Q: An arginine in a loop of the target meets both chains of the starting antibody Fv. The target is the KH type-2 domain of small ribosomal subunit protein uS3 from Saccharolobus solfataricus.

Its sequence is: IDEYLAKQYYNAEYAGVEVLKTPIGTRVIIYAGRPSMIIGRGGRNIKQLAQIFEKVFGLENPQITITNVE

The starting design is: VH: QVQLVQSGAEVKKPGASVKVSCKASGYNVLNHLIHWVRQAPGQGLEWMGRILLKLGFTKYAPRLQDRVTMTRDTSTSTVYMELSSLRSEDTAVYYCARLSDSGKTYWGQGTTVTVSS VL: DVVMTQSPLSLPVTLGQPASISCKSSQSLVDDDGINYLNWFQQRPGQSPRRLIYWASKRQSGVPDRFSGSGSGTDFTLKISRVEAEDVGVYYCMQSFQLPYTFGQGTRLEIK

Co-folded model of the target and the binder:
């Protein structure tokens, strides 16, 4: 996941990812200095990322949070 | 307000290593990227790398990636930059900085590292 | 790596007169939203650098309005409308578009 995000969002100041197991699924916290580049217009990239995390990386019910870093 | 305070000056021989510390204090510093920038005498600035204080994620300049290691201690809000296999051309002032895209910038006071035989 | 080229490298200026510093990048620094990731730093003698301008033209809080930045893509300019004695130092452009971040060579501003 980290390697994928680093390649895909190298221009977003991607700083890292936390993947946390929860009772209802998987929480994915993405740290970036330019979060709008990851979020996309209207949040469309987040929906695509959730599909990729579930389908390609096998995460159960991924819930994505983008955290701004300074 | 954020404040960055660095460790003191160091004199090293070629082939040794140096570890410079940078203590961050202030609001929300755990979610800050701390950058390291160095400046050789009479020369310009060179970006060395960065570390996320909270989780320790790093990125290094390709020229230095084989010799530089950045670590942190969240309990003291301190980052460390270690440069190994020192050469005379590593003589410089080393700065830590918070450089965010649009927020305020904060710089440490600088740490002079002298590498001489 | 993105190469940043400043000119002039030495800039003697009469007190109260304007000054202008050019910075050119080896590739475009503008993103899809039109943001130019070009920064200007000032380093006064014996001090740490400080940022004057971000996003090519935005003045950092606390920076006097006599400092202005302009340009887009690969060509950028820092202007000082009236040079004051405290403006003596070295000025650097820096691109933050991509890693590694890179600086221009610096422009030494002096009062003649």
């Amino acid at each position: 996941i980290d390697e994928y995000l680093a390649k895909q969002y190298y221009n977003a100041e991607y700083a890292g990812v936390e993947v946390l197991k929860t009772p209802i699924g998987t929480r994915v916290i993405i740290y970036a200095g330019r979060p709008s580049m990851i979020i996309g217009r209207g949040g469309r990239n987040i929906k695509q990322l959730a599909q990729i995390f579930e389908k390609v990386f096998g995460l159960e019910n991924p819930q994505i949070t983008i955290t701004n870093v300074e | 307000q954020v404040q960055l305070v660095q460790s003191g000056a160091e004199v090293k021989k070629p082939g040794a290593s140096v570890k410079v510390s940078c203590k961050a204090s202030g609001y929300n510093v755990l979610n800050h990227l701390i950058h390291w920038v160095r400046q050789a005498p009479g020369q310009g600035l060179e970006w060395m790398g960065r570390i996320l204080l909270k989780l320790g994620f790093t990125k290094y300049a390709p020229r230095l990636q084989d010799r530089v290691t950045m670590t942190r201690d969240t309990s003291t809000s301190t980052v460390y930059m270690e440069l190994s296999s020192l050469r005379s051309e590593d003589t410089a002032v080393y700065y830590c900085a918070r450089l965010s895209d649009s927020g305020k910038t904060y710089w440490g006071q600088g740490t002079t590292v002298t590498v001489s035989s | 790596d993105v190469v940043m080229t400043q000119s002039p490298l030495s800039l003697p200026v009469t007190l109260g007169q304007p000054a202008s510093i050019s910075c050119k990048s080896s590739q475009s620094l503008v993103d899809d939203d039109g943001i130019n990731y070009l920064n200007w730093f000032q380093q006064r003698p014996g001090q740490s650098p400080r940022r004057l301008i971000y996003w090519a033209s935005k003045r950092q809080s606390g920076v006097p309005d006599r400092f202005s930045g302009s340009g887009s893509g690969t060509d950028f300019t820092l202007k000082i409308s009236r040079v004051e004695a405290e403006d003596v130092g070295v000025y650097y452009c820096m691109q933050s578009f991509q890693l590694p971040y890179t600086f221009g060579q610096g422009t030494r501003l002096e009062i003649k």

How are replacements judged?

A: Structures and binding effects alike come from computation, and none is measured. Each round compares a replacement with the reference, the best design so far. Numbering is sequential along each chain and follows no antibody scheme. Binder residues are marked heavy or light, and all others belong to the target.

Q: What does heavy Leu33Tyr do in CDR-H1?

A: Predicted affinity stays about level, so the reference stands. Leucine rests against target Val69 and makes a backbone hydrogen bond with Glu70. Tyrosine keeps both and adds bonds to the backbones of Glu13 and Ala15. Losses elsewhere, including the bond from heavy Ser100 to Glu70, may offset these gains.

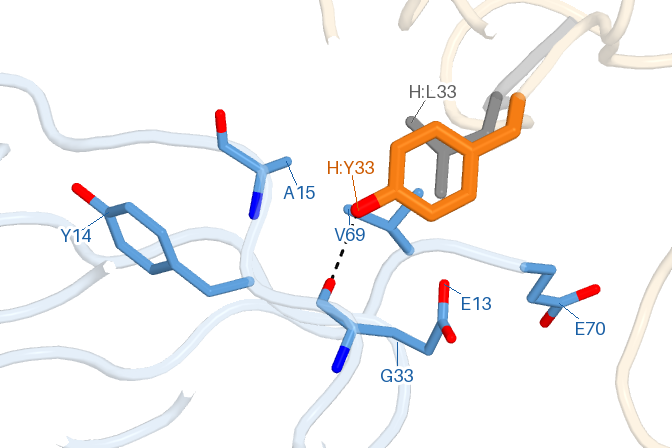
Heavy Leu33Tyr is shown with the old side chain gray, the new one orange, and target residues including Glu13, Ala15, Val69 and Glu70 blue. Each close-up shows one of several predicted models, with close polar atoms joined by dashes; the description keeps to bonds found in a majority of the models.

Q: And light Phe97Trp, in CDR-L3?

A: Predicted affinity rises, and this becomes the reference. Phenylalanine only grazes target Asn11 and Arg34, whereas tryptophan lies against Asn11 and Met37 and bonds to Arg34 through its backbone. The larger ring probably covers surface that the smaller one cannot reach.

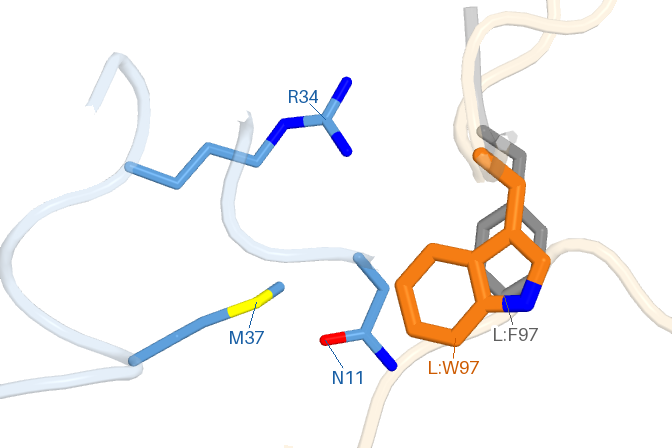
Light Phe97Trp appears with target Asn11, Arg34 and Met37.

Q: How does heavy Asn31Glu fare in CDR-H1?

A: It lowers predicted affinity and is dropped. The backbone bond to target Glu70 survives, but an added negative charge near that glutamate may be unfavorable. Heavy Leu52 also loses contact with Val69.

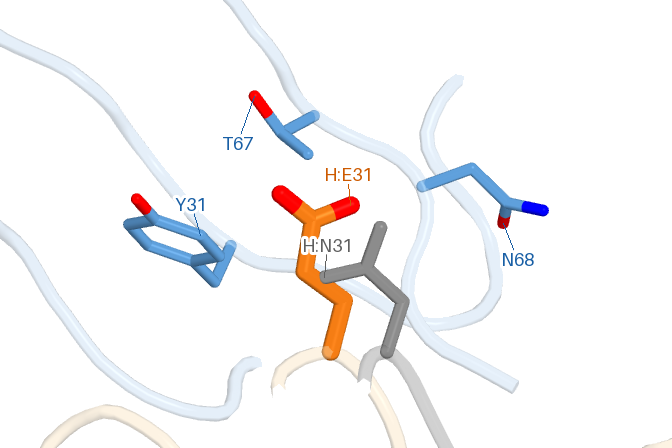
Heavy Asn31Glu is drawn beside target Tyr31, Thr67 and Asn68.

Q: What about light Ser96Glu, in CDR-L3?

A: There is a slight fall in predicted affinity, so serine stays. Either residue bonds to target Arg34 through its backbone, but glutamate puts a like charge near Glu13, whose salt bridge with heavy Arg50 disappears. Repulsion is a plausible cause.

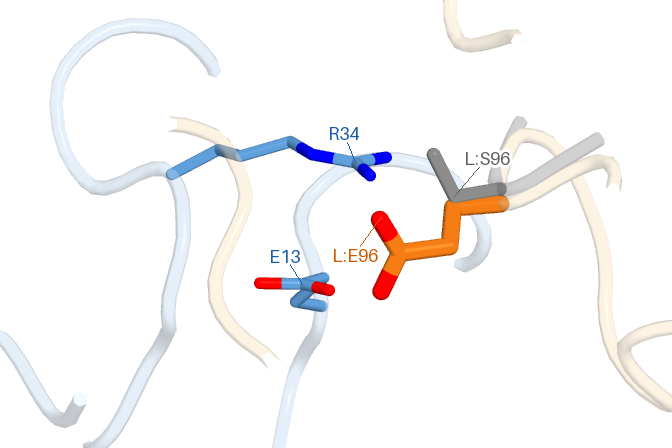
Light Ser96Glu is shown with target Glu13 and Arg34.

Q: What comes of heavy His32Tyr, in CDR-H1?

A: Predicted affinity hardly moves, and histidine is retained. Both rings lean on target Glu70, so they seem to do much the same job.

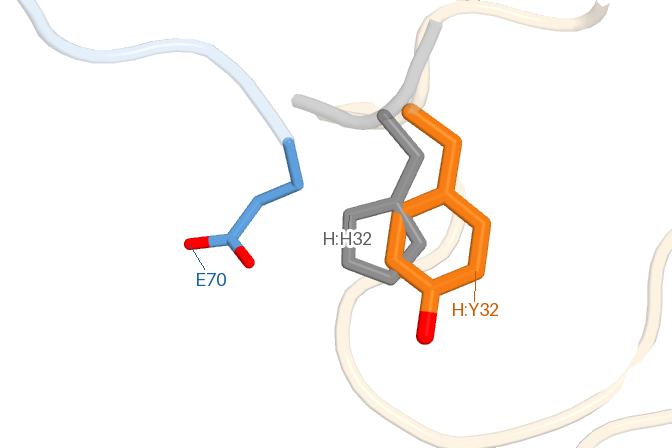
Heavy His32Tyr appears next to target Glu70.

Q: In CDR-H2, what happens with heavy Lys54Leu?

A: The round leaves predicted affinity about the same and the reference unchanged. Lysine only brushes target Tyr31 here, and leucine finds no steady partner, so there is apparently little to lose or gain.

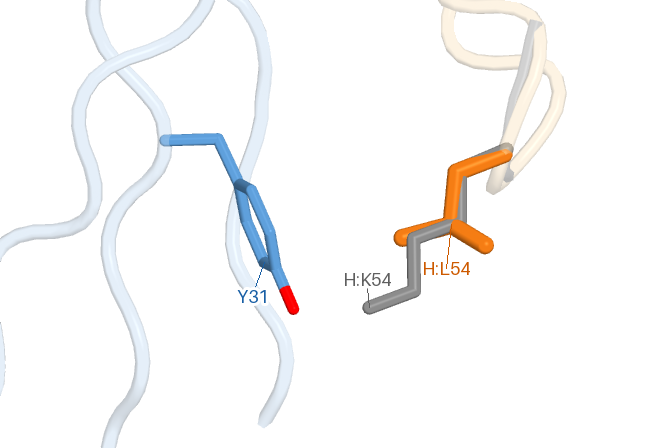
Heavy Lys54Leu is drawn with target Tyr31.

Q: And heavy Leu33Ile?

A: Predicted affinity falls, so leucine stays. Isoleucine preserves the contact with target Val69 and the backbone bond to Glu70, while light Trp97 loses Met37. That loss also occurs in neutral rounds, so the contacts do not explain the result. Since tyrosine is tolerated, branching next to the backbone may be the difficulty.

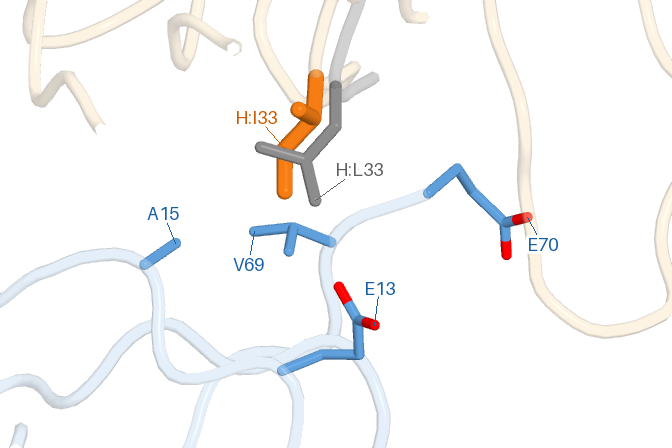
Heavy Leu33Ile is shown among target Glu13, Ala15, Val69 and Glu70.

Q: What does heavy Asn31Lys give?

A: No real change in predicted affinity, and it is not kept. Lysine maintains the backbone bond to target Glu70 and also touches Thr67. That a long, positive side chain fits suggests that glutamate's problem here is its charge.

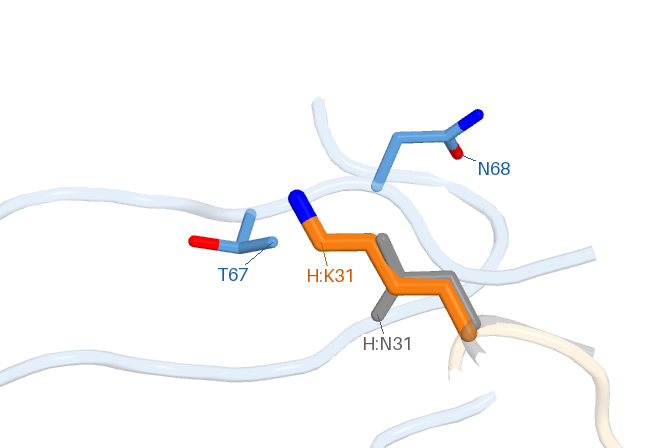
Heavy Asn31Lys appears with target Thr67 and Asn68.

Q: How about light Ser96Asp?

A: Predicted affinity holds steady, and serine remains. Like glutamate, aspartate keeps the backbone bond and sits near target Glu13, but it also forms a salt bridge with Arg34. Attraction and repulsion may roughly cancel.

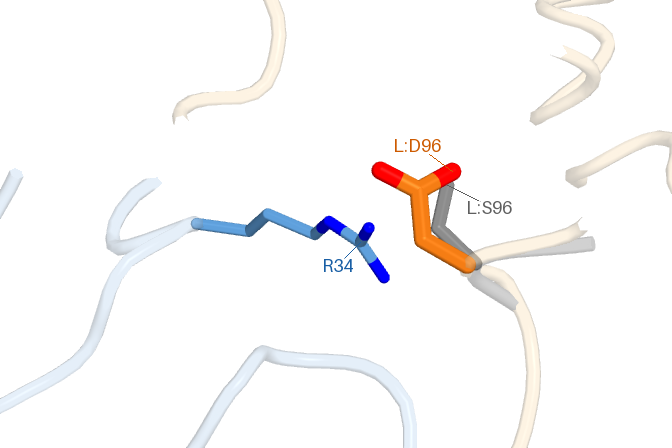
Light Ser96Asp is drawn beside target Arg34.

Q: What follows from light Tyr101Asp, also in CDR-L3?

A: Predicted affinity is about unchanged, so the reference stands. Tyrosine touches and hydrogen bonds to target Glu13, while aspartate has no lasting contact. Either that interaction matters little or gains elsewhere, such as heavy Leu33 and heavy Leu52 reaching Ala15, compensate.

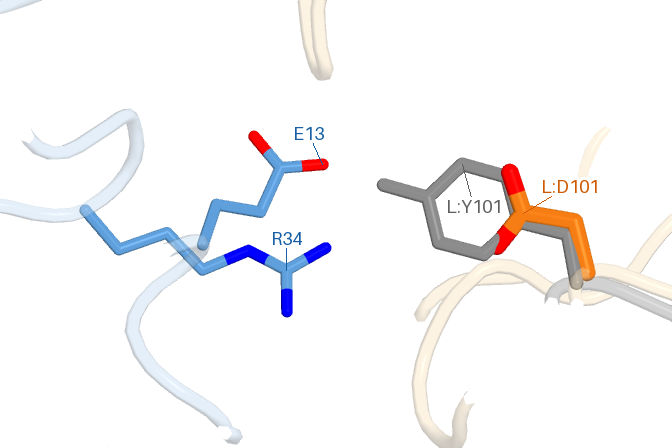
Light Tyr101Asp is shown with target Glu13 and Arg34.

Q: And heavy Lys59Val, in CDR-H2?

A: This raises predicted affinity and is carried forward alongside light Trp97. Lysine scarcely reaches target Ala6 and valine has no steady contact, so the benefit looks indirect. Heavy Leu52 now meets Ala15, and heavy Lys54 rests on and hydrogen bonds to Tyr31, suggesting that the loop settles better on the target's strands.

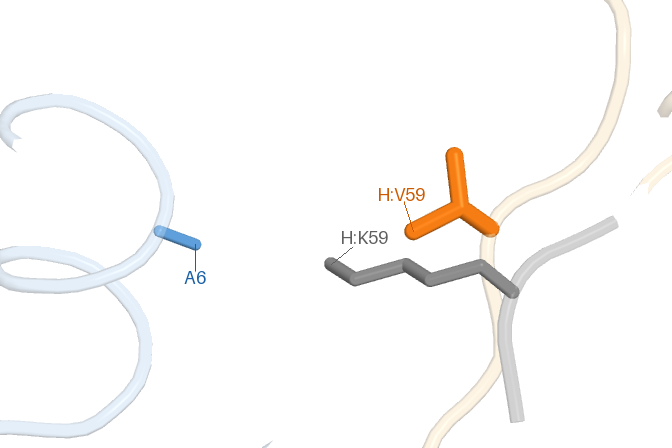
Heavy Lys59Val appears with target Ala6.

Q: What is the effect of heavy Arg50Tyr, in the same loop?

A: Predicted affinity rises, giving a new reference. Tyrosine gives up arginine's salt bridge with target Glu13 but keeps the hydrogen bond to the backbone of Tyr14. Heavy Leu33 and light Tyr101 now close against Glu13, so a snugger fit may outweigh the lost charge pair.

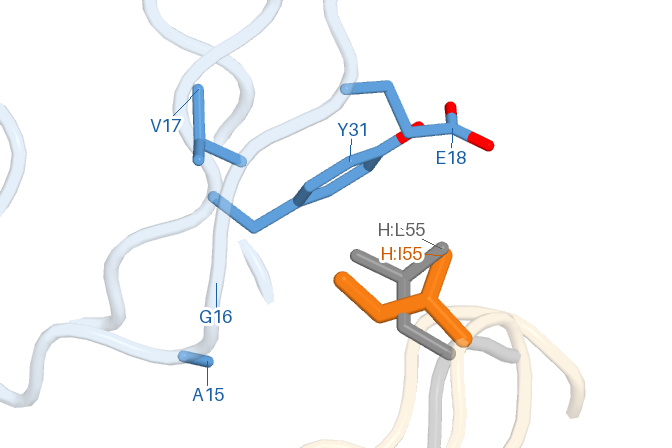
Heavy Arg50Tyr is drawn with target Glu13 and Tyr14.

Q: I passed over heavy Leu55Ile, which comes just before that round. How does it fare?

A: Predicted affinity is essentially level, so leucine stays. Both isomers cover target Gly16, Glu18 and Tyr31, a patch that appears to accept either shape.

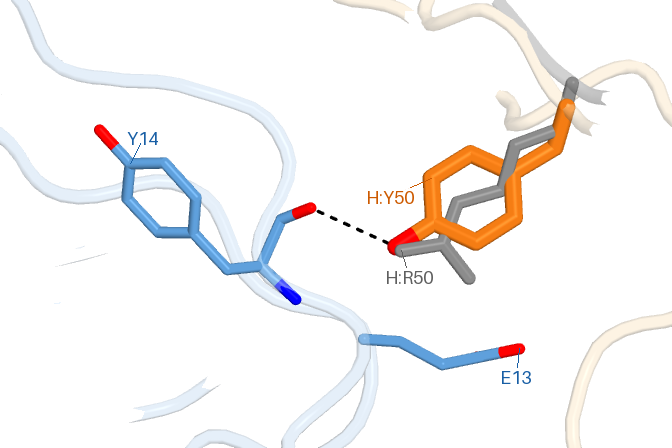
For the Arg50Tyr replacement in the heavy chain, target Glu13 and Tyr14 are shown here, while the preceding close-up in fact shows heavy Leu55Ile with target Gly16, Glu18 and Tyr31.

Q: With heavy Tyr50 in the reference, what does heavy His35Tyr do in CDR-H1?

A: Predicted affinity falls, and histidine is kept. Histidine hardly reaches target Glu13, whereas tyrosine hydrogen bonds to it. However, heavy Ser100 no longer rests against Glu70, nor light Trp97 against Asn11. The bulkier ring may shift its neighbors at a cost that the new bonds cannot repay.

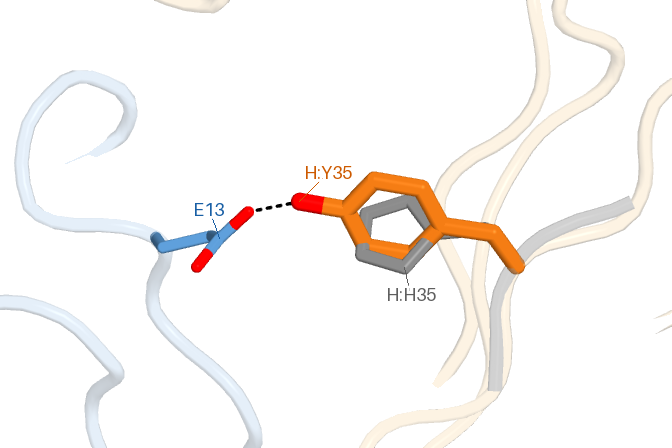
Heavy His35Tyr appears beside target Glu13.

Q: What about light Tyr37Arg, in CDR-L1?

A: Little happens to predicted affinity, and tyrosine stays. Tyrosine lies against target Arg34 and Met37, while arginine keeps only Arg34 and brings a like charge close to it. A new hydrogen bond from light Asp33 to Ser36 may help compensate.

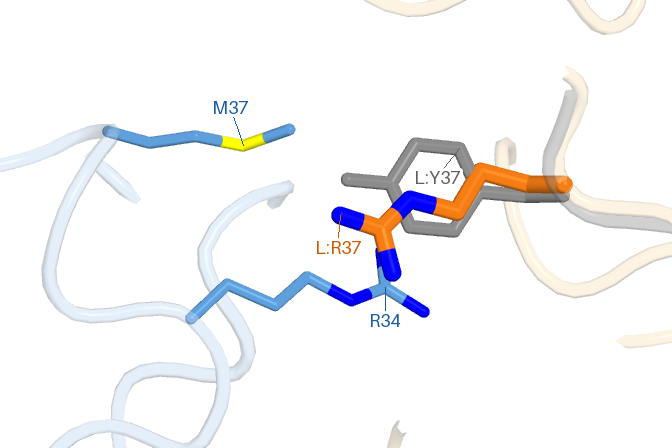
Light Tyr37Arg is shown with target Arg34 and Met37.

Q: How does heavy Phe57Ile turn out in CDR-H2?

A: Predicted affinity falls sharply, and the replacement is discarded. Phenylalanine spans target Tyr14, Ala15 and Gly16, but isoleucine reaches only Ala15. Alanine and glycine leave the strand's backbone exposed, and a flat ring probably covers it much better than a branched chain.

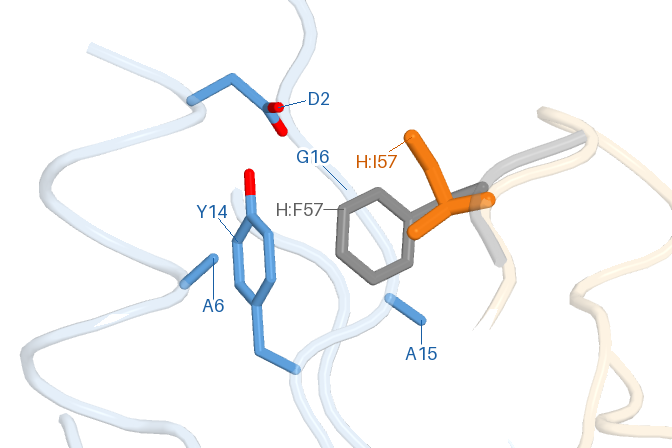
Heavy Phe57Ile is drawn among target Asp2, Ala6, Tyr14, Ala15 and Gly16.

Q: And heavy Arg98His, in CDR-H3?

A: The result is a fall in predicted affinity, so arginine remains. Histidine still touches target Glu70, but heavy His32 and heavy Ser100 stop pressing against it. A shorter, mostly neutral side chain likely suits this acidic spot less well.

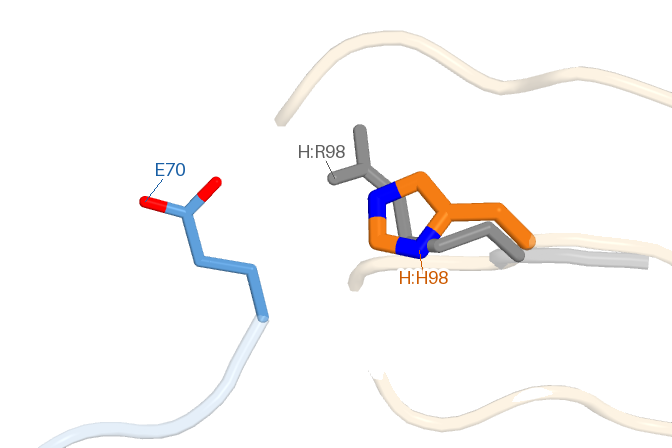
Heavy Arg98His appears with target Glu70.

Q: What does light Tyr37Gln do?

A: It leaves predicted affinity roughly where it is and is not adopted. Glutamine loses target Met37 but stays against Arg34 and adds a hydrogen bond to it, apparently an even trade.

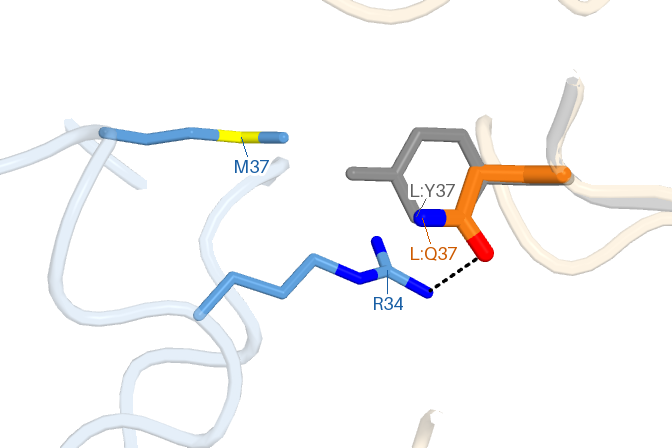
Light Tyr37Gln is drawn beside target Arg34 and Met37.

Q: And heavy Leu55Trp?

A: Predicted affinity falls steeply, so leucine is retained. Tryptophan still covers target Gly16, Glu18 and Tyr31 and adds a bond to the backbone of Ala15. Yet heavy Leu52 and heavy Lys54 no longer lie against Tyr31, and heavy Phe57 loses Gly16. With isoleucine tolerated, crowding by the large ring is the likely cause.

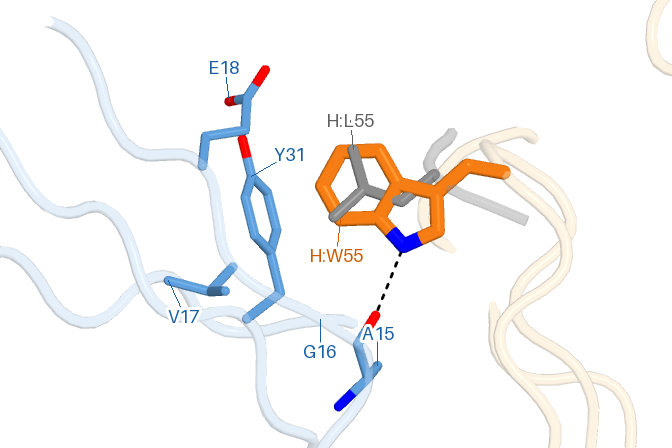
Heavy Leu55Trp is shown with target Ala15, Gly16, Val17, Glu18 and Tyr31.

Q: Which design is best overall?

A: The one combining light Phe97Trp, heavy Lys59Val and heavy Arg50Tyr. Its predicted affinity is far above that of the start, and the modelled interface is moderately confident.

Its sequence is: VH: QVQLVQSGAEVKKPGASVKVSCKASGYNVLNHLIHWVRQAPGQGLEWMGYILLKLGFTVYAPRLQDRVTMTRDTSTSTVYMELSSLRSEDTAVYYCARLSDSGKTYWGQGTTVTVSS VL: DVVMTQSPLSLPVTLGQPASISCKSSQSLVDDDGINYLNWFQQRPGQSPRRLIYWASKRQSGVPDRFSGSGSGTDFTLKISRVEAEDVGVYYCMQSWQLPYTFGQGTRLEIK

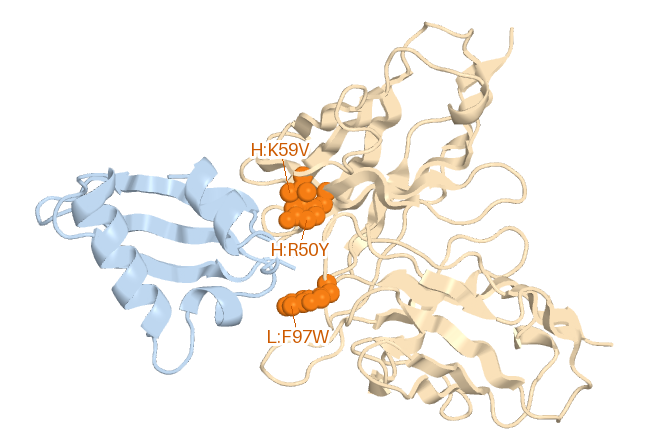
The final complex shows the target in pale blue and the binder in pale orange, with side chains that differ from the start as orange spheres.

Q: What does this target want from a binder?

A: The predictions favor a close fit over the target's strands, with a flat aromatic ring at heavy 57 and a medium aliphatic side chain at heavy 55. Nearby, they prefer tyrosine at heavy 50 and valine at heavy 59 to the original positive residues. Tryptophan at light 97 suits target Asn11 and Met37. Around Glu70, they favor arginine at heavy 98, beside the backbone bonds from heavy 31 and heavy 33. Light 37 and light 101 appear more forgiving.

They disfavor glutamate at heavy 31 and, mildly, at light 96, both near target acids. They also count against isoleucine at heavy 33 or heavy 57, and against extra bulk at heavy 35 or heavy 55, even when it brings a new hydrogen bond.